# Shaping a nanobody against an MBL fold metallo-hydrolase

The target was a protein annotated as an MBL fold metallo-hydrolase, possibly a single domain of it. Its site was built mostly from loops, with some strand residues, and mixed aromatic side chains with charged ones.

Target sequence: MKPKIEEIDFGKVVINGENYRDKDLIVYWDGTIETREKSHTFSEKDFKSILKKKPETVIISTGFYDCVKVDNMIDVLGRLHKVKVIKSRTQEACKTFNELEGKIAIFIHPTC

Starting nanobody (VHH): EVQLVESGGGLVQAGGSLRLSCVASGIDISVHEMAWYRQPPGNERDWVATIFLEHTSYADSVKGRFTVSRDNAKNTLYLQMNSLEPEDTATYYCWDDFDRIWGQGTLVTVSS

Here is the predicted structure of the unmutated complex.
Amino acid sequence: MKPKIEEIDFGKVVINGENYRDKDLIVYWDGTIETREKSHTFSEKDFKSILKKKPETVIISTGFYDCVKVDNMIDVLGRLHKVKVIKSRTQEACKTFNELEGKIAIFIHPTC
Amino acid sequence: EVQLVESGGGLVQAGGSLRLSCVASGIDISVHEMAWYRQPPGNERDWVATIFLEHTSYADSVKGRFTVSRDNAKNTLYLQMNSLEPEDTATYYCWDDFDRIWGQGTLVTVSS
């Protein structure tokens, strides 16, 4: 069952009643939640790791202030793998994740 | 060269207060995501607080007792620590998340 992002504030994400503070998250449609040390880059390697679960759509949050640098090859890789790539600021990205149906994965960067 | 220099640590009785300072050079802290971490004796470094622009966030264990702030004119980050408990004993580190640079740390010891 796809989890709902219950709350998103600067530095805080609530999913399944659990608080995740000051960490990057990857959340999948099957309920899998992964964490990583917070970083202001989203690389080709990060994207390829998500593609292993064969999502239909990958949502990439760019932070509350667009501070995340997203590798420009990701759009190319999305087209090659027939995966829709959506990039937006974190609050909008989380809203989009909650609203979309299907095999959706989201990368959440919860600070700037 | 970016440098972060912490000060203000020391020995304090439980229930007491301390104010830590982190003087930065080589960056403008007013536009960086800055944080405080702490490393209790024999343990891993733990996140304490983050500040970016008007936003602050805190670890659950310190919320309501600690306040992160900055003085942009002095290029200095602060951590006001109130109602200190023995469990707050640690070396406290300043962190520049954009440059990924640590300070040298300042030791805080809270006695019963």

Residues are numbered sequentially along each chain, not by an antibody scheme. In the starting model, the nanobody's CDR2 loop lay against target F10 and Y65, CDR1 and CDR3 met the region around target K38, H40 and C112, and the framework faced target R21 and D22.

All structures and outcomes here were computed, and none was measured in a laboratory. Each variant was made from the best design so far, called the incumbent, and compared with it.

## CDR1 and the edge of the site

The first variant swapped E to I at position 33, in CDR1, and its predicted affinity was far lower. The glutamate had formed a salt bridge with target K38 and hydrogen bonds to T111 and the backbone of C112. With isoleucine, no reliable binding pose emerged. A hydrocarbon side chain can make none of those polar interactions, which probably explained the loss.

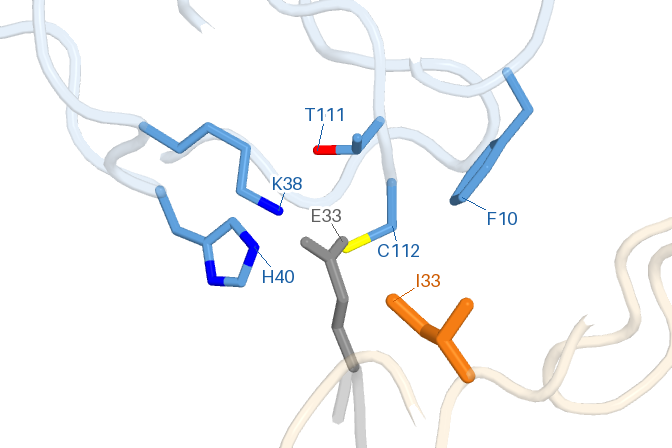
E to I at binder position 33, with the old side chain in gray, the new one in orange, and target residues including K38, T111 and C112 in blue. Throughout, dashed lines are the polar contacts of just the one model drawn; only those that persist from model to model count as bonds in the text.

Swapping Y to F at position 58, in CDR2, was predicted to be beneficial, and this variant became the incumbent. Both rings only grazed target R21. Elsewhere, binder E33 no longer sat close to the like charge of target D22. That may have helped, but the contacts at position 58 itself did not explain the gain.

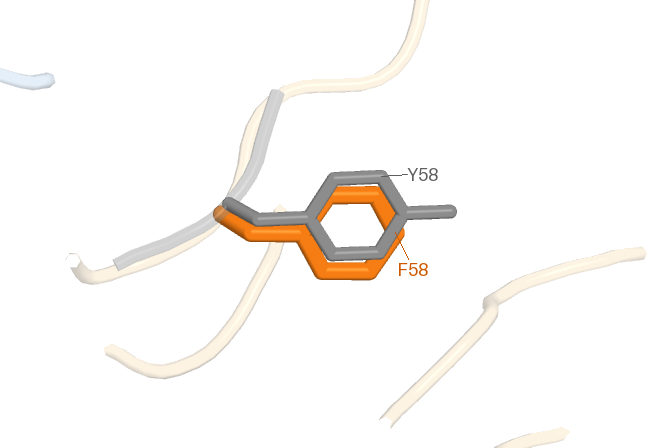
Y to F at binder position 58, with no target residue near enough to be drawn.

## CDR2 against target F10 and Y65

A swap of F to V at position 52 brought a large predicted loss. The phenylalanine had rested against target F10, Y65 and C112, whereas the valine variant could not be placed with confidence. Valine is also hydrophobic, but it was probably too short to span the surface that a flat ring had covered.

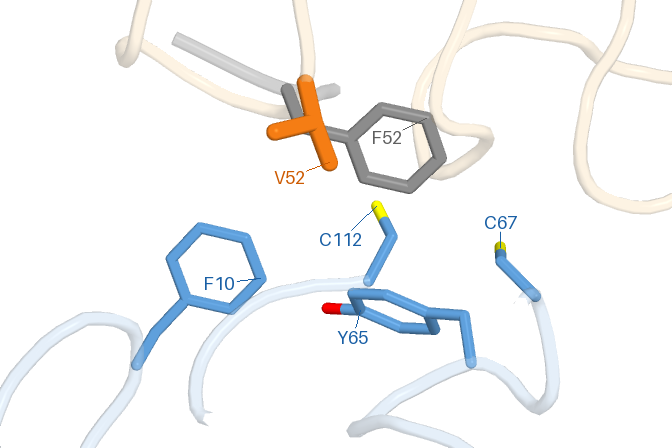
F to V at binder position 52, beside target F10, Y65, C67 and C112.

The next variant combined F to Y at position 52 with H to R at position 55, and the modelled interface improved. Tyrosine kept the old ring's contacts and also reached target C67. Arginine gave up the histidine's hydrogen bond to target Y65, but still lay against F10 and Y65 and added a salt bridge with D9. Nearby, binder E54 gained a hydrogen bond to target Y65, and binder S57 settled against target F10.

Arginine can lie along aromatic rings while its charged tip reaches an acid, so it plausibly suited this patch. This comparison alone could not divide the credit, and both swaps were carried forward.

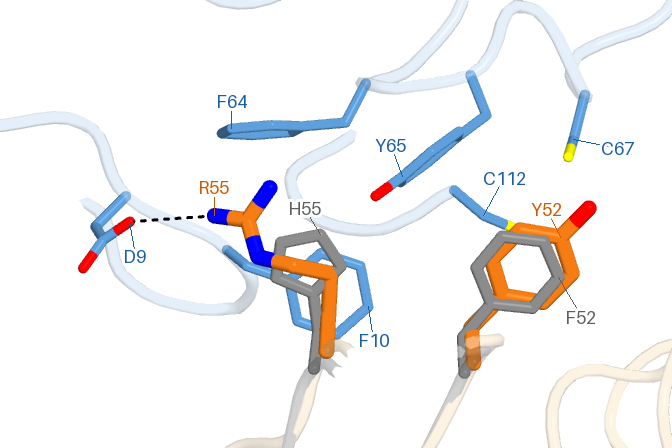
F to Y at binder position 52 and H to R at position 55, with target D9, F10, Y65, C67 and C112.

## The three CDRs across the site

Pairing R to M at position 55 with D to K at position 97, in CDR3, was predicted to be strongly deleterious. No dependable pose was found. Methionine could not keep the salt bridge to target D9, while lysine reversed the charge of a residue that had hydrogen-bonded to target H40. Either swap, or both, could have been responsible.

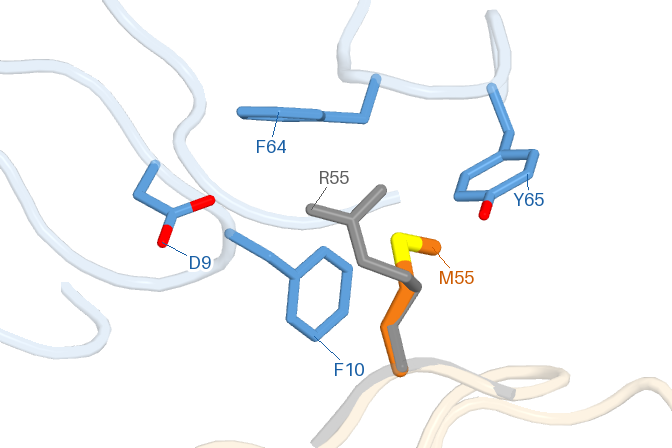
R to M at binder position 55, laid onto the earlier design's pose near target D9, F10, F64 and Y65.

With E to D at position 33, the nanobody was expected to be a far weaker binder. The charge was preserved, yet the complex could no longer be modelled reliably. Aspartate is one methylene shorter, so its carboxylate probably could not reach target K38, T111 and the C112 backbone together. Even a conservative swap can disrupt hydrogen bonds, which depend closely on distance and angle.

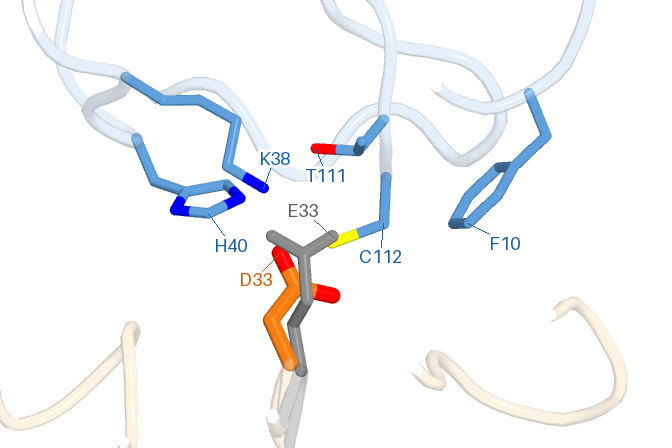
E to D at binder position 33, overlaid on the earlier pose with target K38, H40, T111 and C112.

Predicted affinity fell sharply when D was swapped to R at position 97. The aspartate had touched target H40 and hydrogen-bonded to it, and the arginine variant had no convincing pose. A long, positive side chain may have been crowded here or repelled by target K38. The same reasoning would fit the earlier lysine, although that swap had not been tested alone.

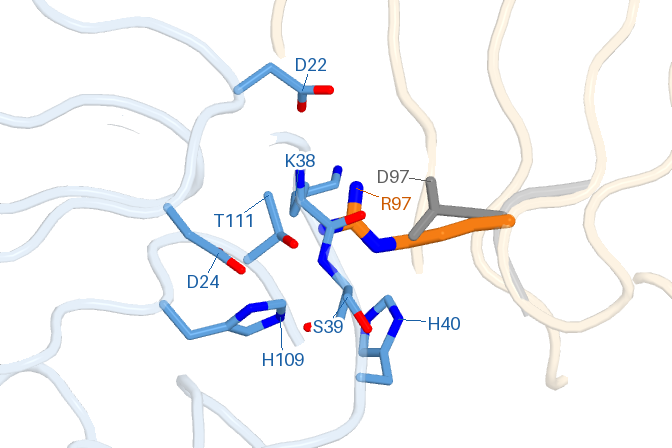
D to R at binder position 97, superimposed on the earlier pose among target residues including D22, K38, S39 and H40.

The modelled interface deteriorated with F to Y at position 98, also in CDR3. Phenylalanine had leaned on target H40 and C112, but tyrosine retained only H40. Accommodating the added hydroxyl may have drawn the ring away from the cysteine. The incumbent kept F98.

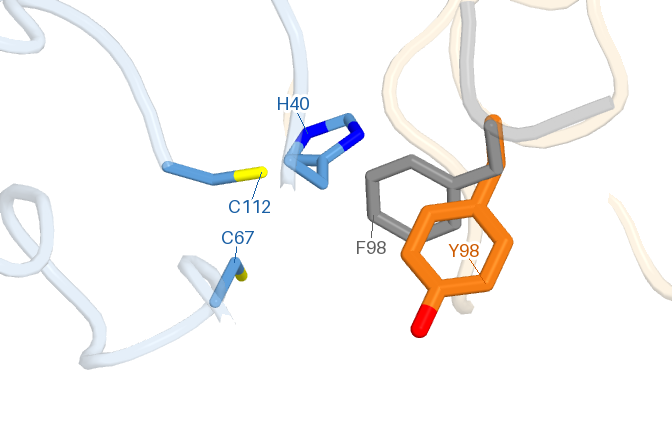
F to Y at binder position 98, next to target H40, C67 and C112.

Swapping F to I at position 58 was predicted to be neutral. Like the ring before it, isoleucine hardly met target R21, which may be why its different shape was tolerated. Binder D60 gained a hydrogen bond to target N19 without any clear overall benefit, and the incumbent stayed as it was.

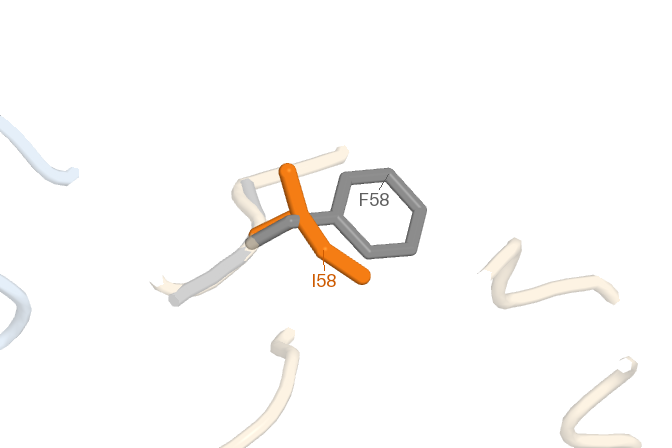
F to I at binder position 58, where no target residue lies close enough to appear.

A variant with E to Y at position 33 showed a large predicted loss. It yielded no trustworthy pose. Tyrosine can form hydrogen bonds, but it is bulky and has no negative charge to offer target K38. Taken with isoleucine and aspartate, it suggested that this position needed both the charge and the reach of glutamate.

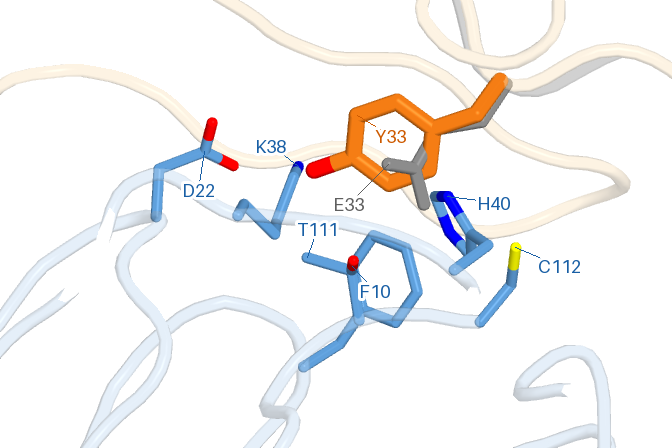
E to Y at binder position 33, placed on the earlier pose with target residues including K38, H40, T111 and C112.

## The aromatic patch and the CDR3 contacts

Swapping R to G at position 55 gave a much lower predicted affinity. Glycine removed the side chain that had paired with target D9 and covered F10 and Y65, and the nanobody's placement became uncertain. Histidine had supported a pose without the salt bridge, so lost packing or a more flexible loop probably contributed.

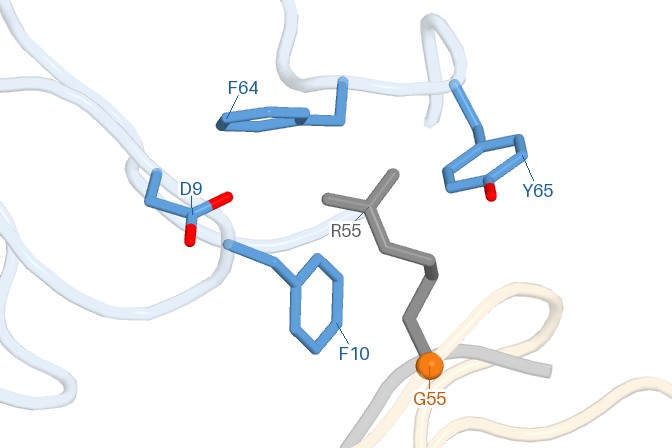
R to G at binder position 55, laid over the earlier pose beside target D9, F10, F64 and Y65.

Together, Y to F at position 52 and F to S at position 98 were predicted to be deleterious. The ring at 52 kept target F10, Y65 and C112 but lost C67. Serine at 98 lost target C112 and only brushed H40. Removing an entire ring was the larger chemical change, though this variant could not separate the two effects.

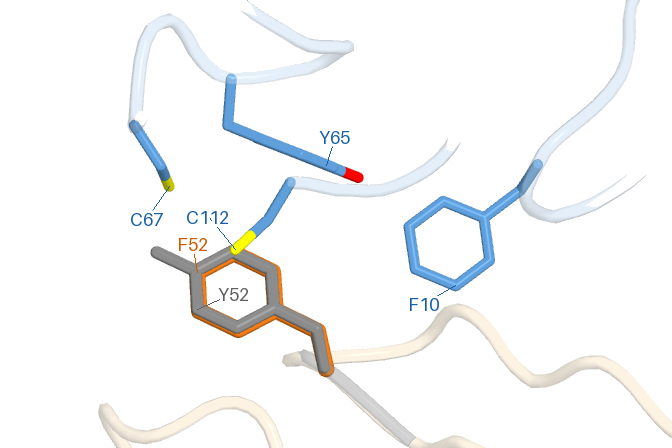
Y to F at binder position 52, shown with target F10, Y65, C67 and C112.

The variant carrying Y to R at position 52 and S to W at position 57 was expected to be a much weaker binder. It could not be positioned confidently on the target. Arginine put a charge where a ring had fitted among aromatic and cysteine side chains, and tryptophan added bulk where a small serine had met target F10. Either might have disrupted the fit.

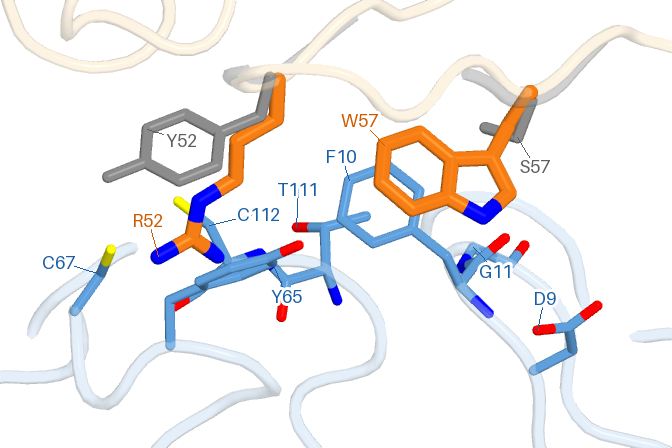
Y to R at binder position 52 and S to W at position 57, overlaid on the earlier pose near target F10, G11, Y65 and C112.

Combining L to K at position 53 with R to N at position 100 lowered predicted affinity. Lysine still lay against target Y65, as leucine had. The arginine had made a salt bridge with target E37 and a hydrogen bond to the K38 backbone, whereas the shorter, uncharged asparagine held no consistent contact. That loss was a plausible cause, but a cost from the lysine could not be excluded.

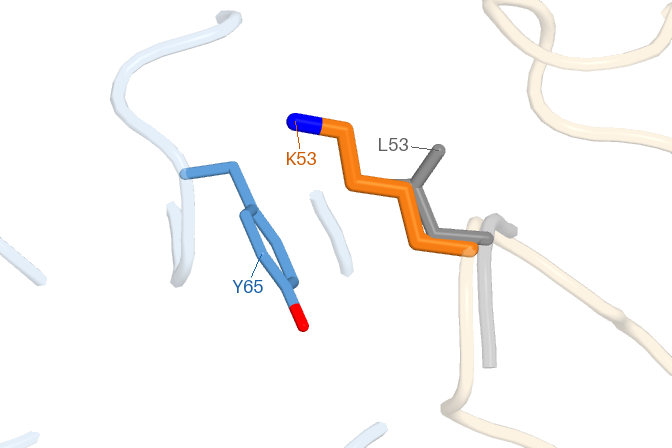
L to K at binder position 53, alongside target Y65.

A swap of D to S at position 97 produced a predicted gain and a new incumbent. Serine gave up the hydrogen bond to target H40 and scarcely touched it, while binder E33 now hydrogen-bonded to that histidine. Binder R100 also lost its bond to the backbone of target K38.

One reading was that a small, neutral residue let target H40 engage the glutamate without a competing acid nearby. This also suggested that arginine at 97 had suffered from its size or charge more than from the missing hydrogen bond.

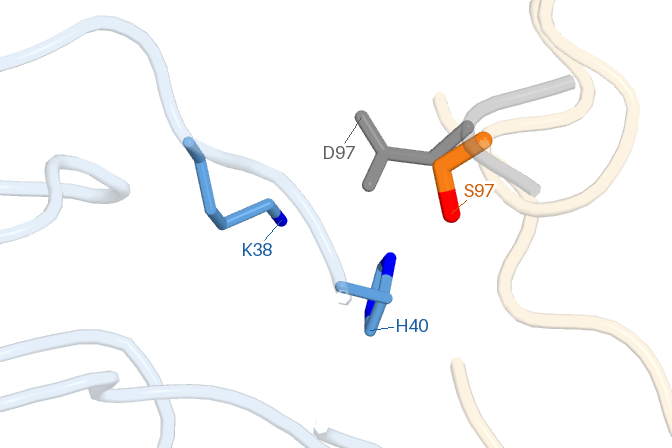
D to S at binder position 97, near target K38 and H40.

On its own, Y to F at position 52 left predicted affinity about the same, and the incumbent kept its tyrosine. Both rings contacted target F10, Y65, C67 and C112, so the hydroxyl appeared dispensable. In hindsight, this pointed to arginine at 55 in the earlier paired gain and to serine at 98 in the paired loss, although the surrounding sequences had differed.

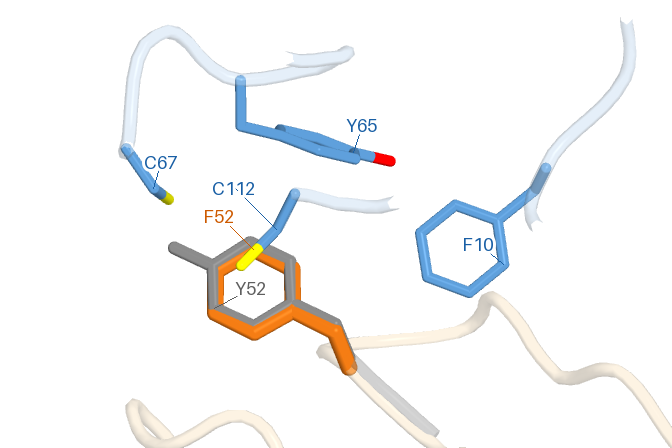
Y to F at binder position 52, facing target F10, Y65, C67 and C112.

## The interface as a whole

The best design carried four swaps: F to Y at position 52, H to R at position 55, Y to F at position 58, and D to S at position 97. Its interface was modelled with confidence, and it was expected to be a far stronger binder than the starting nanobody.

Final sequence: EVQLVESGGGLVQAGGSLRLSCVASGIDISVHEMAWYRQPPGNERDWVATIYLERTSFADSVKGRFTVSRDNAKNTLYLQMNSLEPEDTATYYCWDSFDRIWGQGTLVTVSS

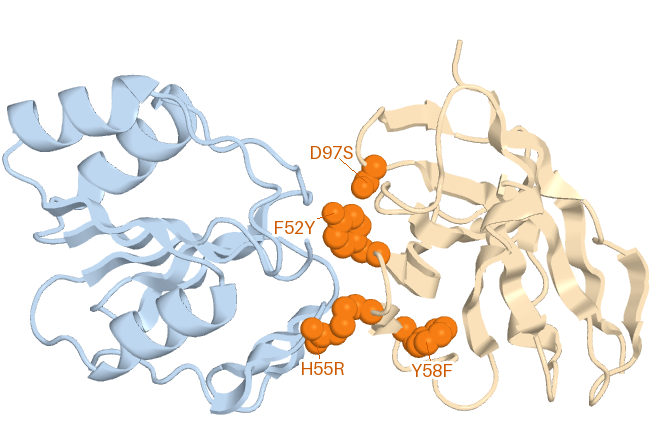
The whole final complex, with the target in pale blue, the binder in pale orange, and side chains that differ from the start as orange spheres.

On the polar side of the site, the predictions favored glutamate at binder position 33, where it linked target K38, H40, T111 and the C112 backbone. They preferred a small, neutral serine at 97 and phenylalanine at 98, against target H40, C67 and C112. At the aromatic patch, they favored a ring at binder position 52, either F or Y, and a residue at 55 that could cover target F10 and Y65, with arginine also reaching D9.

Around these positions, binder R100 paired with target E37, and F or I served about equally at 58. Binder W47, T50 and D60 held the region of target R21 and D22, but they were never varied, so their importance remained untested.

The swaps to avoid, by these predictions, were those that shortened or neutralized the acid at 33, removed the ring at 52, stripped the side chain from 55, added a hydroxyl to the ring at 98, or put a long, positive side chain at 97.